# A minibinder against minor tail protein U from Pasteurellaceae

## The starting design and its site

The starting design was a 72-residue helical minibinder set against minor tail protein U from Pasteurellaceae. All structures and binding effects described here came from computation, and only experiments could confirm them.

Target sequence: MLIHNKIRQEVINFLSGEIEEVTYFHNGLPKILNLDDELPMIAVYLNGAEGQPVTIGNIEWEADLVILTYLPFHQGEAVLDELNEKINQAILFHDFDNFSLTADFNQSYDYEYDTENNAWVSSALTYRVRYQFQTLNHKENANV

Starting binder sequence: SLSEERVNSLFEIVMFIAEQYFEASDEEGEAVFRATLEDNSDEIQELLDWLEENGKEKSAIYKIAEKLLEAQ

Predicted starting complex, target first:
């Protein structure tokens, strides 16, 4: 869905301006191969999108917005935690144009380690988001 | 109006209370939440007022703070 690309790109554009510690930003799930050449990295993806009709020609979607952060393995969890606190505060304070976070404060924070090569350590910060996809969208909806 | 340091402090207070609200599962948890909310309702309102002043009414933190005050 084109709206998913808009959402991921909006989050990347915002975080690239807020999180100066990160050099690389990936739109979608990164290829795990050769990650060590592109660290530190933030990747943004959407998962589990489900839609319900709310008005004629307008579907409300809910999905998981996932912020993946990859750091060199030797930096460890403490550096990840500090960085994700900064990311979380930035996201929670920002008015996004293409989506909104839900008010039920359902977020999760998970670690993953490169057990094969010990090249990276990562975190997944997950938010529940809502957005609308307008199957009949045209200039009239843009003015509302 | 508010310093960055004050806004960060208010954010931490609101997130602490929100965690108690969503994790309360028994009478003791509910009592702790209610006491903490009562003690800090002015701080929650202070953050809401700042967010409105700065055009952040669509933000997640605004919705969380609003939900906490409605639970009062």
């Amino acid at each position: 869905m084109l709206i998913h690309n808009k959402i991921r790109q909006e989050v990347i554009n915002f975080l690239s301006g807020e999180i100066e510690e990160v050099t690389y930003f990936h739109n979608g799930l990164p290829k795990i191969l050769n990650l060590d050449d592109e660290l530190p990295m933030i990747a943004v993806y959407l998962n589990g999108a489900e839609g319900q009709p709310v008005t004629i020609g307008n579907i409300e979607w809910e999905a998981d917005l996932v912020i993946l952060t990859y750091l060199p393995f030797h930096q460890g969890e403490a550096v990840l935690d500090e960085l994700n606190e900064k990311i979380n505060q930035a996201i929670l304070f920002h008015d996004f144009d293409n989506f909104s976070l839900t008010a039920d404060f359902n977020q999760s924070y998970d670690y993953e380690y490169d057990t094969e090569n010990n090249a990276w350590v990562s975190s997944a910060l997950t938010y529940r988001v809502r957005y609308q996809f307008q199957t009949l969208n045209h200039k009239e909806n843009a003015n509302v | 109006s508010l310093s960055e340091e004050r806004v960060n402090s208010l954010f931490e207070i609101v997130m602490f209370i929100a965690e108690q609200y969503f994790e309360a599962s028994d009478e003791e948890g509910e009592a702790v939440f209610r006491a903490t909310l009562e003690d800090n309702s002015d701080e929650i309102q202070e953050l809401l007022d700042w967010l409105e002043e700065n055009g952040k009414e669509k933000s997640a933190i605004y919705k969380i703070a609003e939900k906490l005050l409605e639970a009062q």

The binder lay across a helical stretch of the target bearing Gln89, Leu92 and Phe93, and reached the loop residues Asp95, Leu101, Asp104 and Phe105. Throughout, residues numbered above 72 belong to the target and the rest to the binder.

In the binder's helix 1, Val7 touched Phe93, Asn8 hydrogen-bonded to Gln89, and Phe11, Met15 and Phe22 ran along the target toward Phe105. Leu47, Trp50 and Leu51 of helix 2 gathered around Phe93, and the following loop passed Asp95. In helix 3, Ala60 and Ile61 made backbone hydrogen bonds to Leu92, while Ile64 rested on Phe105. Each mutant was built on, and compared with, the current lead, the best design up to that point.

## Helix 1 and the loop beside Asp95

Phe11Tyr was predicted to be strongly deleterious. The binder's Phe11 had rested against the target's Gln89, Leu92 and Phe93, whereas the mutant could not be placed reliably on the target. Tyrosine keeps the ring and adds only a hydroxyl, and the contacts did not explain so large an effect.

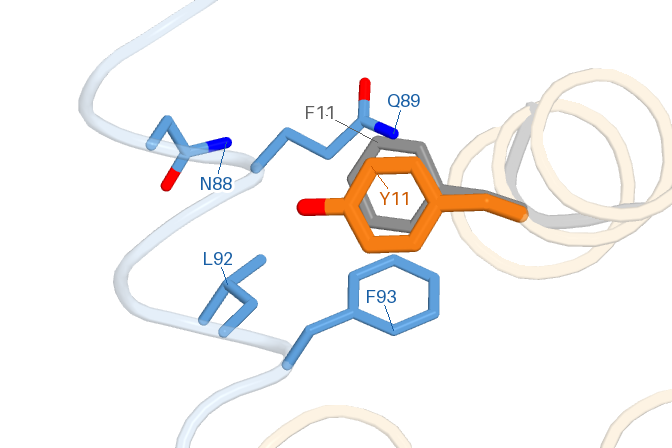
Phe11Tyr beside Asn88, Gln89, Leu92 and Phe93, with the old side chain in gray, the new one in orange and target residues in blue. Throughout, dashed lines are the polar contacts of just the one model drawn; the text follows the consensus of the predictions, so the two can differ.

Glu57Asp with Ser59Lys greatly underperformed in silico. In the binder's loop, Glu57 had sat near the like charge of Asp95, while Ser59 touched Phe93 and made a backbone hydrogen bond to Asp95. No dependable complex emerged for the mutant. Aspartate retains the negative charge, and lysine may have been too long for the space at 59, but their effects could not be separated.

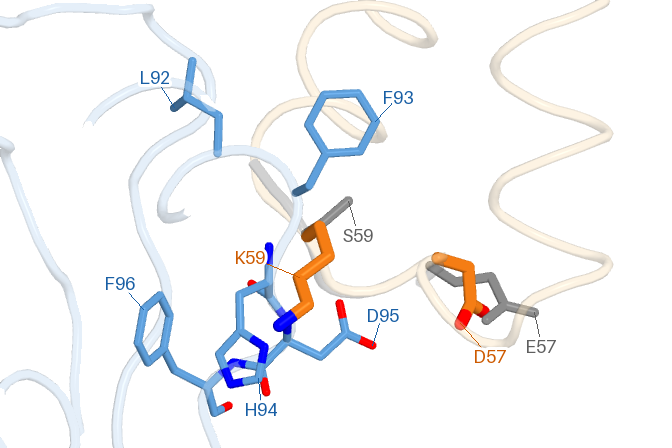
Ser59Lys and Glu57Asp near the target's Phe93, His94 and Asp95.

Met15Tyr with Lys67Val was much less likely to bind, by the model. Met15 in helix 1 had lain against Leu92 and Phe105, while Lys67 in helix 3 only grazed Ala103 and Asp104. The mutant's position was uncertain. A rigid ring may fit poorly where flexible methionine had bridged hydrophobic residues, though valine, a weak helix former, could also have contributed.

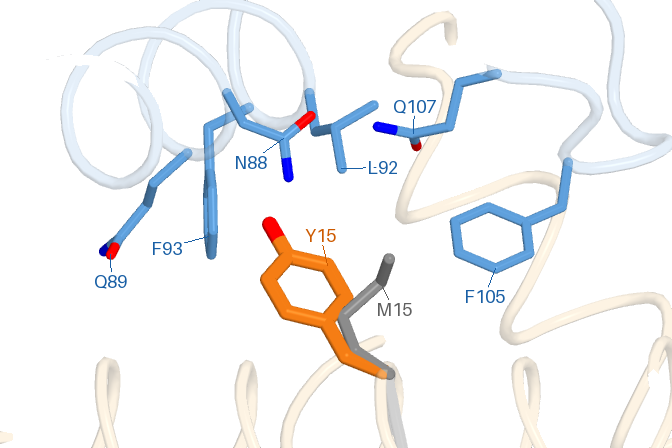
Met15Tyr with the target's Leu92, Phe93 and Phe105.

## The contacts around Leu92

For Ile61Met with Lys67Phe, the predicted effect was strongly negative. Ile61, near the start of helix 3, had contacted Leu92 and Phe93 while its backbone bonded to that of Leu92. Lys67 had been peripheral. The model found no convincing arrangement for the mutant, perhaps because methionine lacks isoleucine's compact, branched shape, although the new ring at 67 was not tested alone.

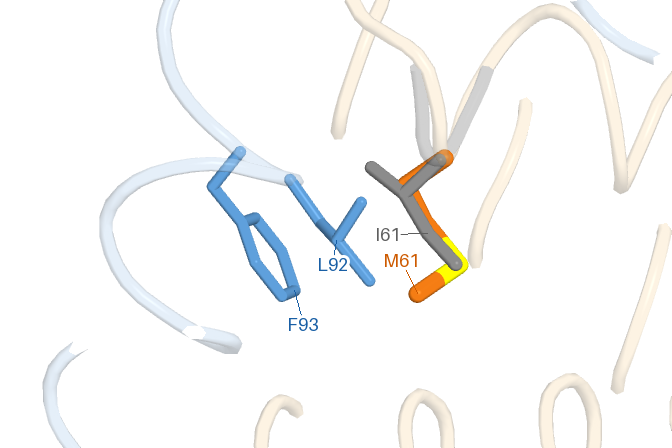
Ile61Met next to the target's Leu92 and Phe93.

Phe11Ala with Met15Asp was predicted to be highly deleterious. These residues, a turn apart on helix 1, had together covered Gln89, Leu92, Phe93 and Phe105, and the mutant had no well-defined placement. Alanine removes the ring and aspartate presents a charge to a greasy surface, so either could plausibly have done the damage.

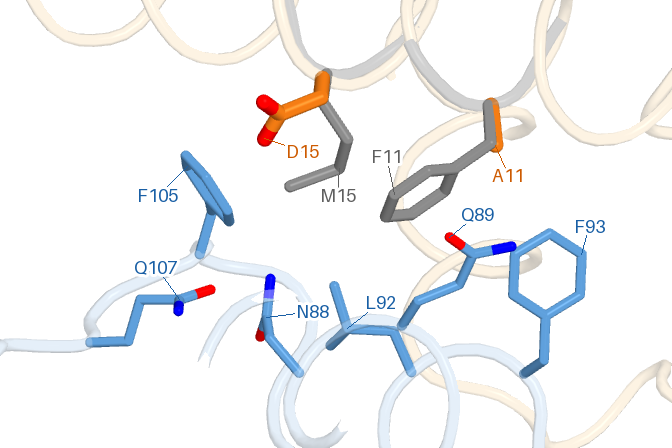
Phe11Ala and Met15Asp facing the target's Gln89, Leu92, Phe93 and Phe105.

Phe22Arg with Ala60Leu underperformed by a wide margin in silico. Phe22 of helix 1 had leaned on Asp104 and Phe105. Ala60 of helix 3 had nestled against Leu92 and Leu101, with a backbone hydrogen bond to Leu92. The mutant could not be positioned with confidence. Leucine may have crowded that close approach, but a role for the arginine could not be excluded.

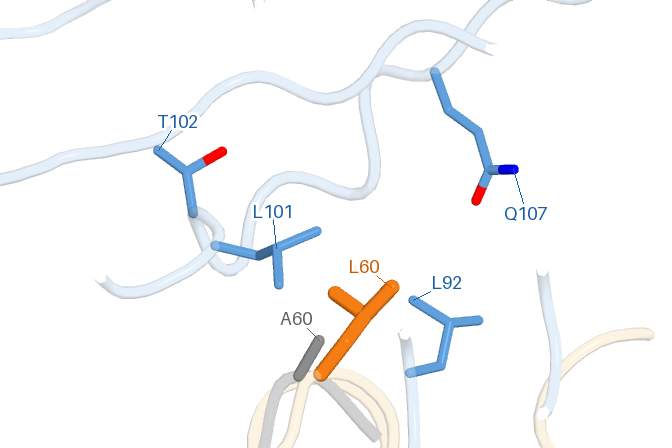
Ala60Leu near the target's Leu92 and Leu101.

## Position 11 opposite Gln89

The predicted effect of Phe11Glu with Glu57Asn was strongly negative, and no reliable complex was obtained. Asparagine removed the loop's negative charge near Asp95, which would ordinarily ease repulsion. Glutamate, however, put a charge where the ring had met Gln89, Leu92 and Phe93, making it the likelier cause.

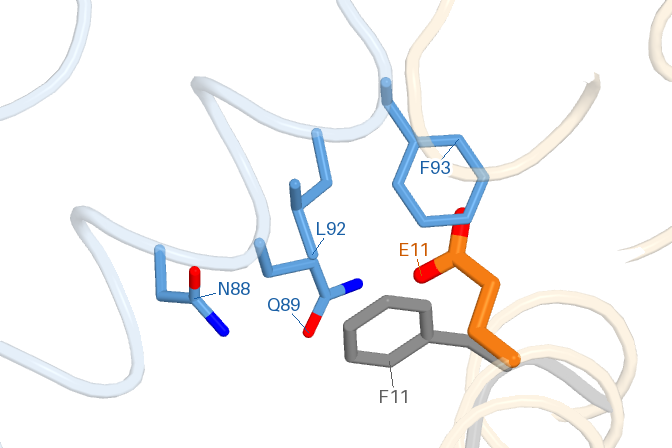
Phe11Glu beside the target's Gln89, Leu92 and Phe93.

By the model, Phe11Val with Lys58His was far less likely to bind. Valine is hydrophobic but probably too short to span the surface that Phe11 had covered. The loop residue Lys58 had also lain against Asp95 and made a backbone hydrogen bond to it. With the mutant's placement unresolved, neither change could be singled out.

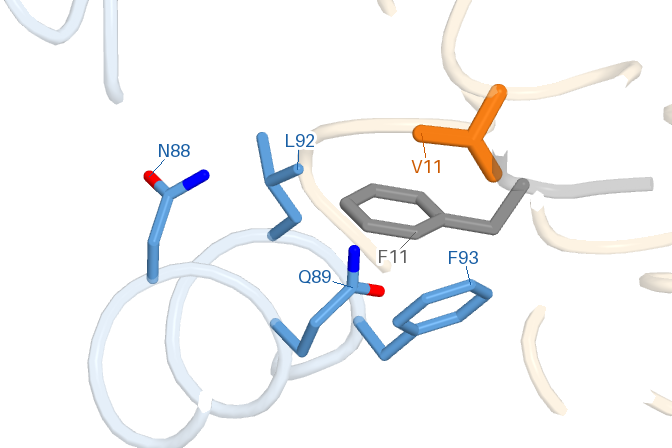
Phe11Val opposite the target's Gln89, Leu92 and Phe93.

Phe11Pro with Lys63Phe fell far below the current lead in silico. Lys63 in helix 3 had only brushed Ser100, Leu101 and Ala103, whereas Phe11 was central. The mutant yielded no trustworthy complex. Proline both removes the aromatic ring and interrupts a helix's backbone hydrogen bonds, so it was the stronger suspect.

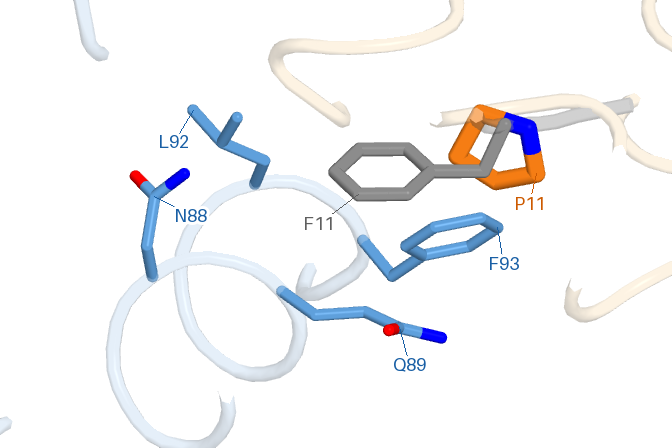
Phe11Pro with the target's Gln89, Leu92 and Phe93.

## Around Phe93

Lys56Met was predicted to be neutral. Both the old and new loop residues made only glancing contact with Phe93 and Asp95, suggesting that the positive charge added little there. The change was not kept.

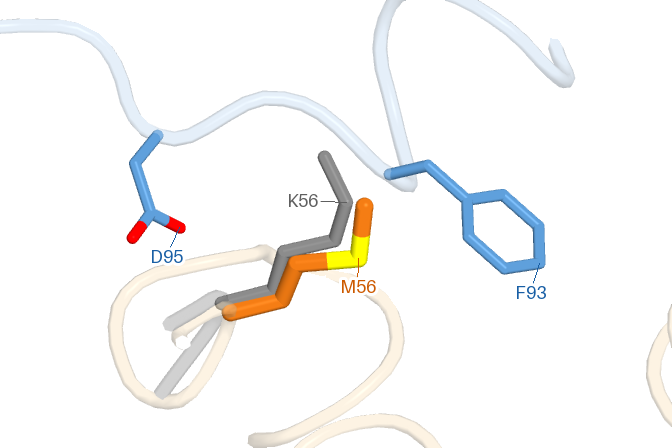
Lys56Met near the target's Phe93 and Asp95.

Ile61Tyr made binding much less likely, by the model. Isoleucine had fitted against Leu92 and Phe93, and with tyrosine there was no clear placement. As the only change, it showed that this position was sensitive. The larger ring may have left too little room for helix 3 to bond to the backbone of Leu92.

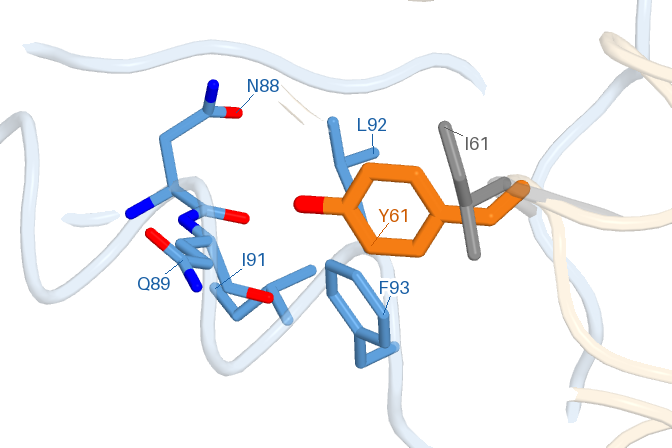
Ile61Tyr beside the target's Leu92 and Phe93.

Leu47Arg with Lys58Gln had a large negative predicted effect. Leu47 of helix 2 had been part of the hydrophobic lining around Phe93, and Lys58 had contacted Asp95. The model could not settle on a complex. A charged arginine in that lining was a plausible cause, though the loop change may have shared in it. The starting design remained the current lead.

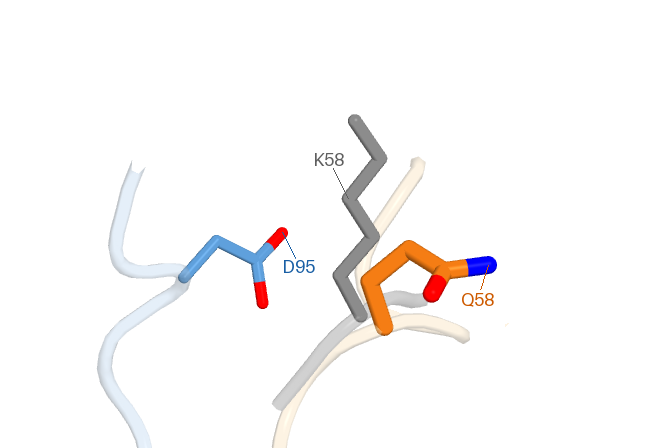
Lys58Gln next to the target's Asp95.

## The Phe105 and Asp95 edges

Phe22Gln with Leu68Ile outperformed the current lead in silico. Phe22 had simply rested on Asp104 and Phe105. Gln22 still lay against Phe105 and also hydrogen-bonded to its backbone, as an amide can do where a loop leaves polar groups exposed. Position 68 in helix 3 had no consistent target contact before or after. The new bond was a plausible source of the gain, but Gln22 was not tested alone. Both changes were carried forward.

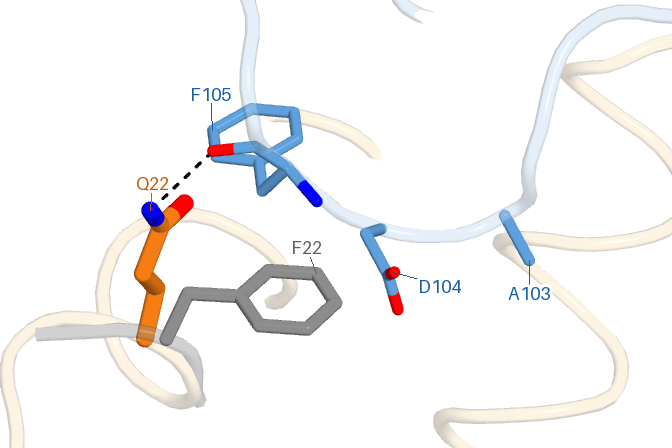
Phe22Gln with the target's Ala103, Asp104 and Phe105.

Ser59Thr was predicted to be beneficial and joined the current lead. Serine had touched Phe93 and made a backbone hydrogen bond to Asp95. Threonine lost that bond but fitted against Phe93, His94 and Asp95, probably helped by its extra methyl group. The binder's Lys58 also lost its backbone bond to Asp95, and Glu57 was no longer close to that like charge. Broader packing and reduced repulsion may have outweighed the lost bonds.

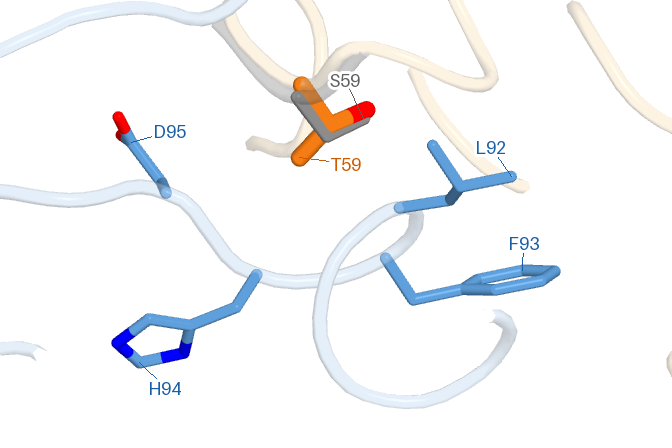
Ser59Thr against the target's Phe93, His94 and Asp95.

## The face of helix 1

Phe11Leu markedly underperformed the current lead in silico. Leucine kept contact with Gln89 and Phe93 but not Leu92. Elsewhere on helix 1, Asn8 lost its hydrogen bond to Gln89 and Tyr21 lost contact with Phe105. These losses suggested that an aromatic ring at 11 helped seat the whole helix, and that hydrophobicity alone was insufficient.

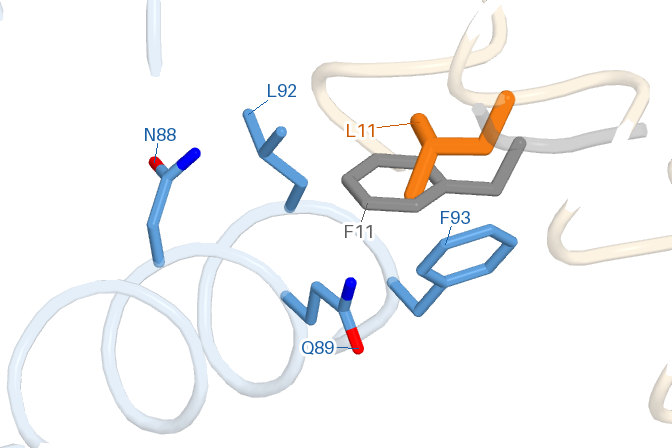
Phe11Leu facing the target's Gln89, Leu92 and Phe93.

For Val7His, the predicted effect was large and negative. Histidine touched Phe93 just as valine had, so the contacts offered no explanation. A bigger, more polar side chain may have suited this hydrophobic spot less well.

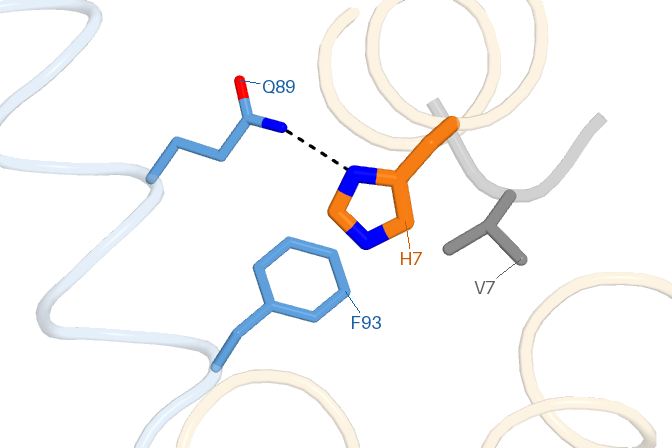
Val7His near the target's Gln89 and Phe93.

Phe11Tyr with Phe16Glu was more likely to bind, by the model, and became the current lead. Tyr11 stayed against Gln89 and Phe93, gave up contact with Leu92 and gained a hydrogen bond to Asn88, which its hydroxyl is well suited to make. Position 16 had no lasting target contact in either form. Phe11Tyr alone had fared very badly in the starting design, so its value appeared to depend on context. Glu16, the changes already carried forward, or both may have made the difference.

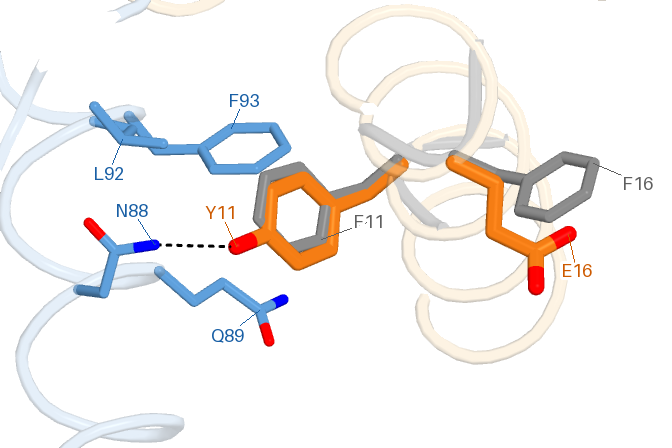
Phe11Tyr and Phe16Glu, shown with the target's Asn88, Gln89, Leu92 and Phe93.

Asn8Thr with Lys56Met made no appreciable difference in silico and was not kept. Thr8 preserved the hydrogen bond to Gln89, suggesting that another small polar residue could serve. In the current lead, Lys56 bonded to the backbone of Phe93, and Met56 traded that bond for packing on the same residue.

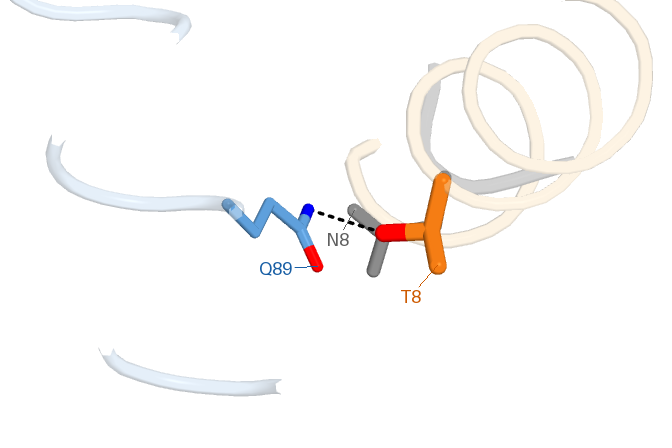
Asn8Thr beside the target's Gln89.

Ala18Phe was predicted to be severely deleterious. The small Ala18 had sat directly against Phe105, and the mutant could not be placed with any certainty. A full ring probably did not fit between helix 1 and that target side chain.

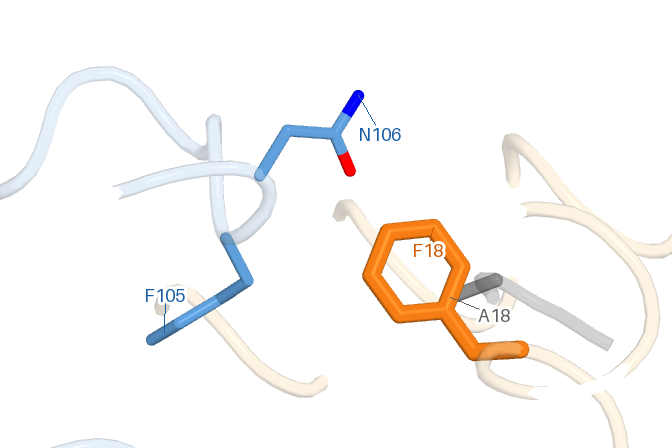
Ala18Phe near the target's Phe105 and Asn106.

## The resulting complex

The best design overall carried Phe11Tyr, Phe16Glu, Phe22Gln, Ser59Thr and Leu68Ile. It far outperformed the starting design in silico, and its interface was predicted with confidence.

Final binder sequence: SLSEERVNSLYEIVMEIAEQYQEASDEEGEAVFRATLEDNSDEIQELLDWLEENGKEKTAIYKIAEKILEAQ

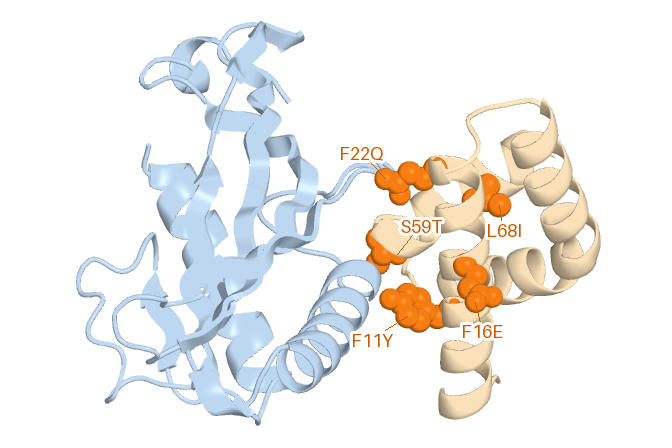
The whole final complex, with the target in pale blue, the binder in pale orange and side chains that differ from the start as orange spheres.

## What the target wants from a binder

The predictions favor a close hydrophobic fit around the target's Leu92, Phe93 and Phe105. The binder's Val7, Trp50, Leu51 and Ile61 surrounded Phe93, Met15 met Leu92, and Ile64 bridged Leu92 and Phe105. Ala60 and Ile61 held the backbone bonds to Leu92, while Ala18, Tyr21 and Lys67 lay against Phe105. Small residues look preferable at 18 and probably 60, and compact, branched ones at 7 and 61.

At position 11 the predictions favor an aromatic ring, with tyrosine reaching Asn88 but helping only alongside other changes. At the rim they favor polar side chains that can form hydrogen bonds: asparagine or threonine at 8 for Gln89, and glutamine at 22 for Asn106 and the backbone of Phe105. Threonine was preferred at 59 for its fit along Phe93 to Asp95, while 56 accepted lysine or methionine.

The clearest things to avoid, by the model, are a non-aromatic residue at 11 and bulky rings at 7, 18 or 61. Charges at 15 or 47 and long side chains at 59 or 60 also look risky, though that evidence came only from mutants with paired changes.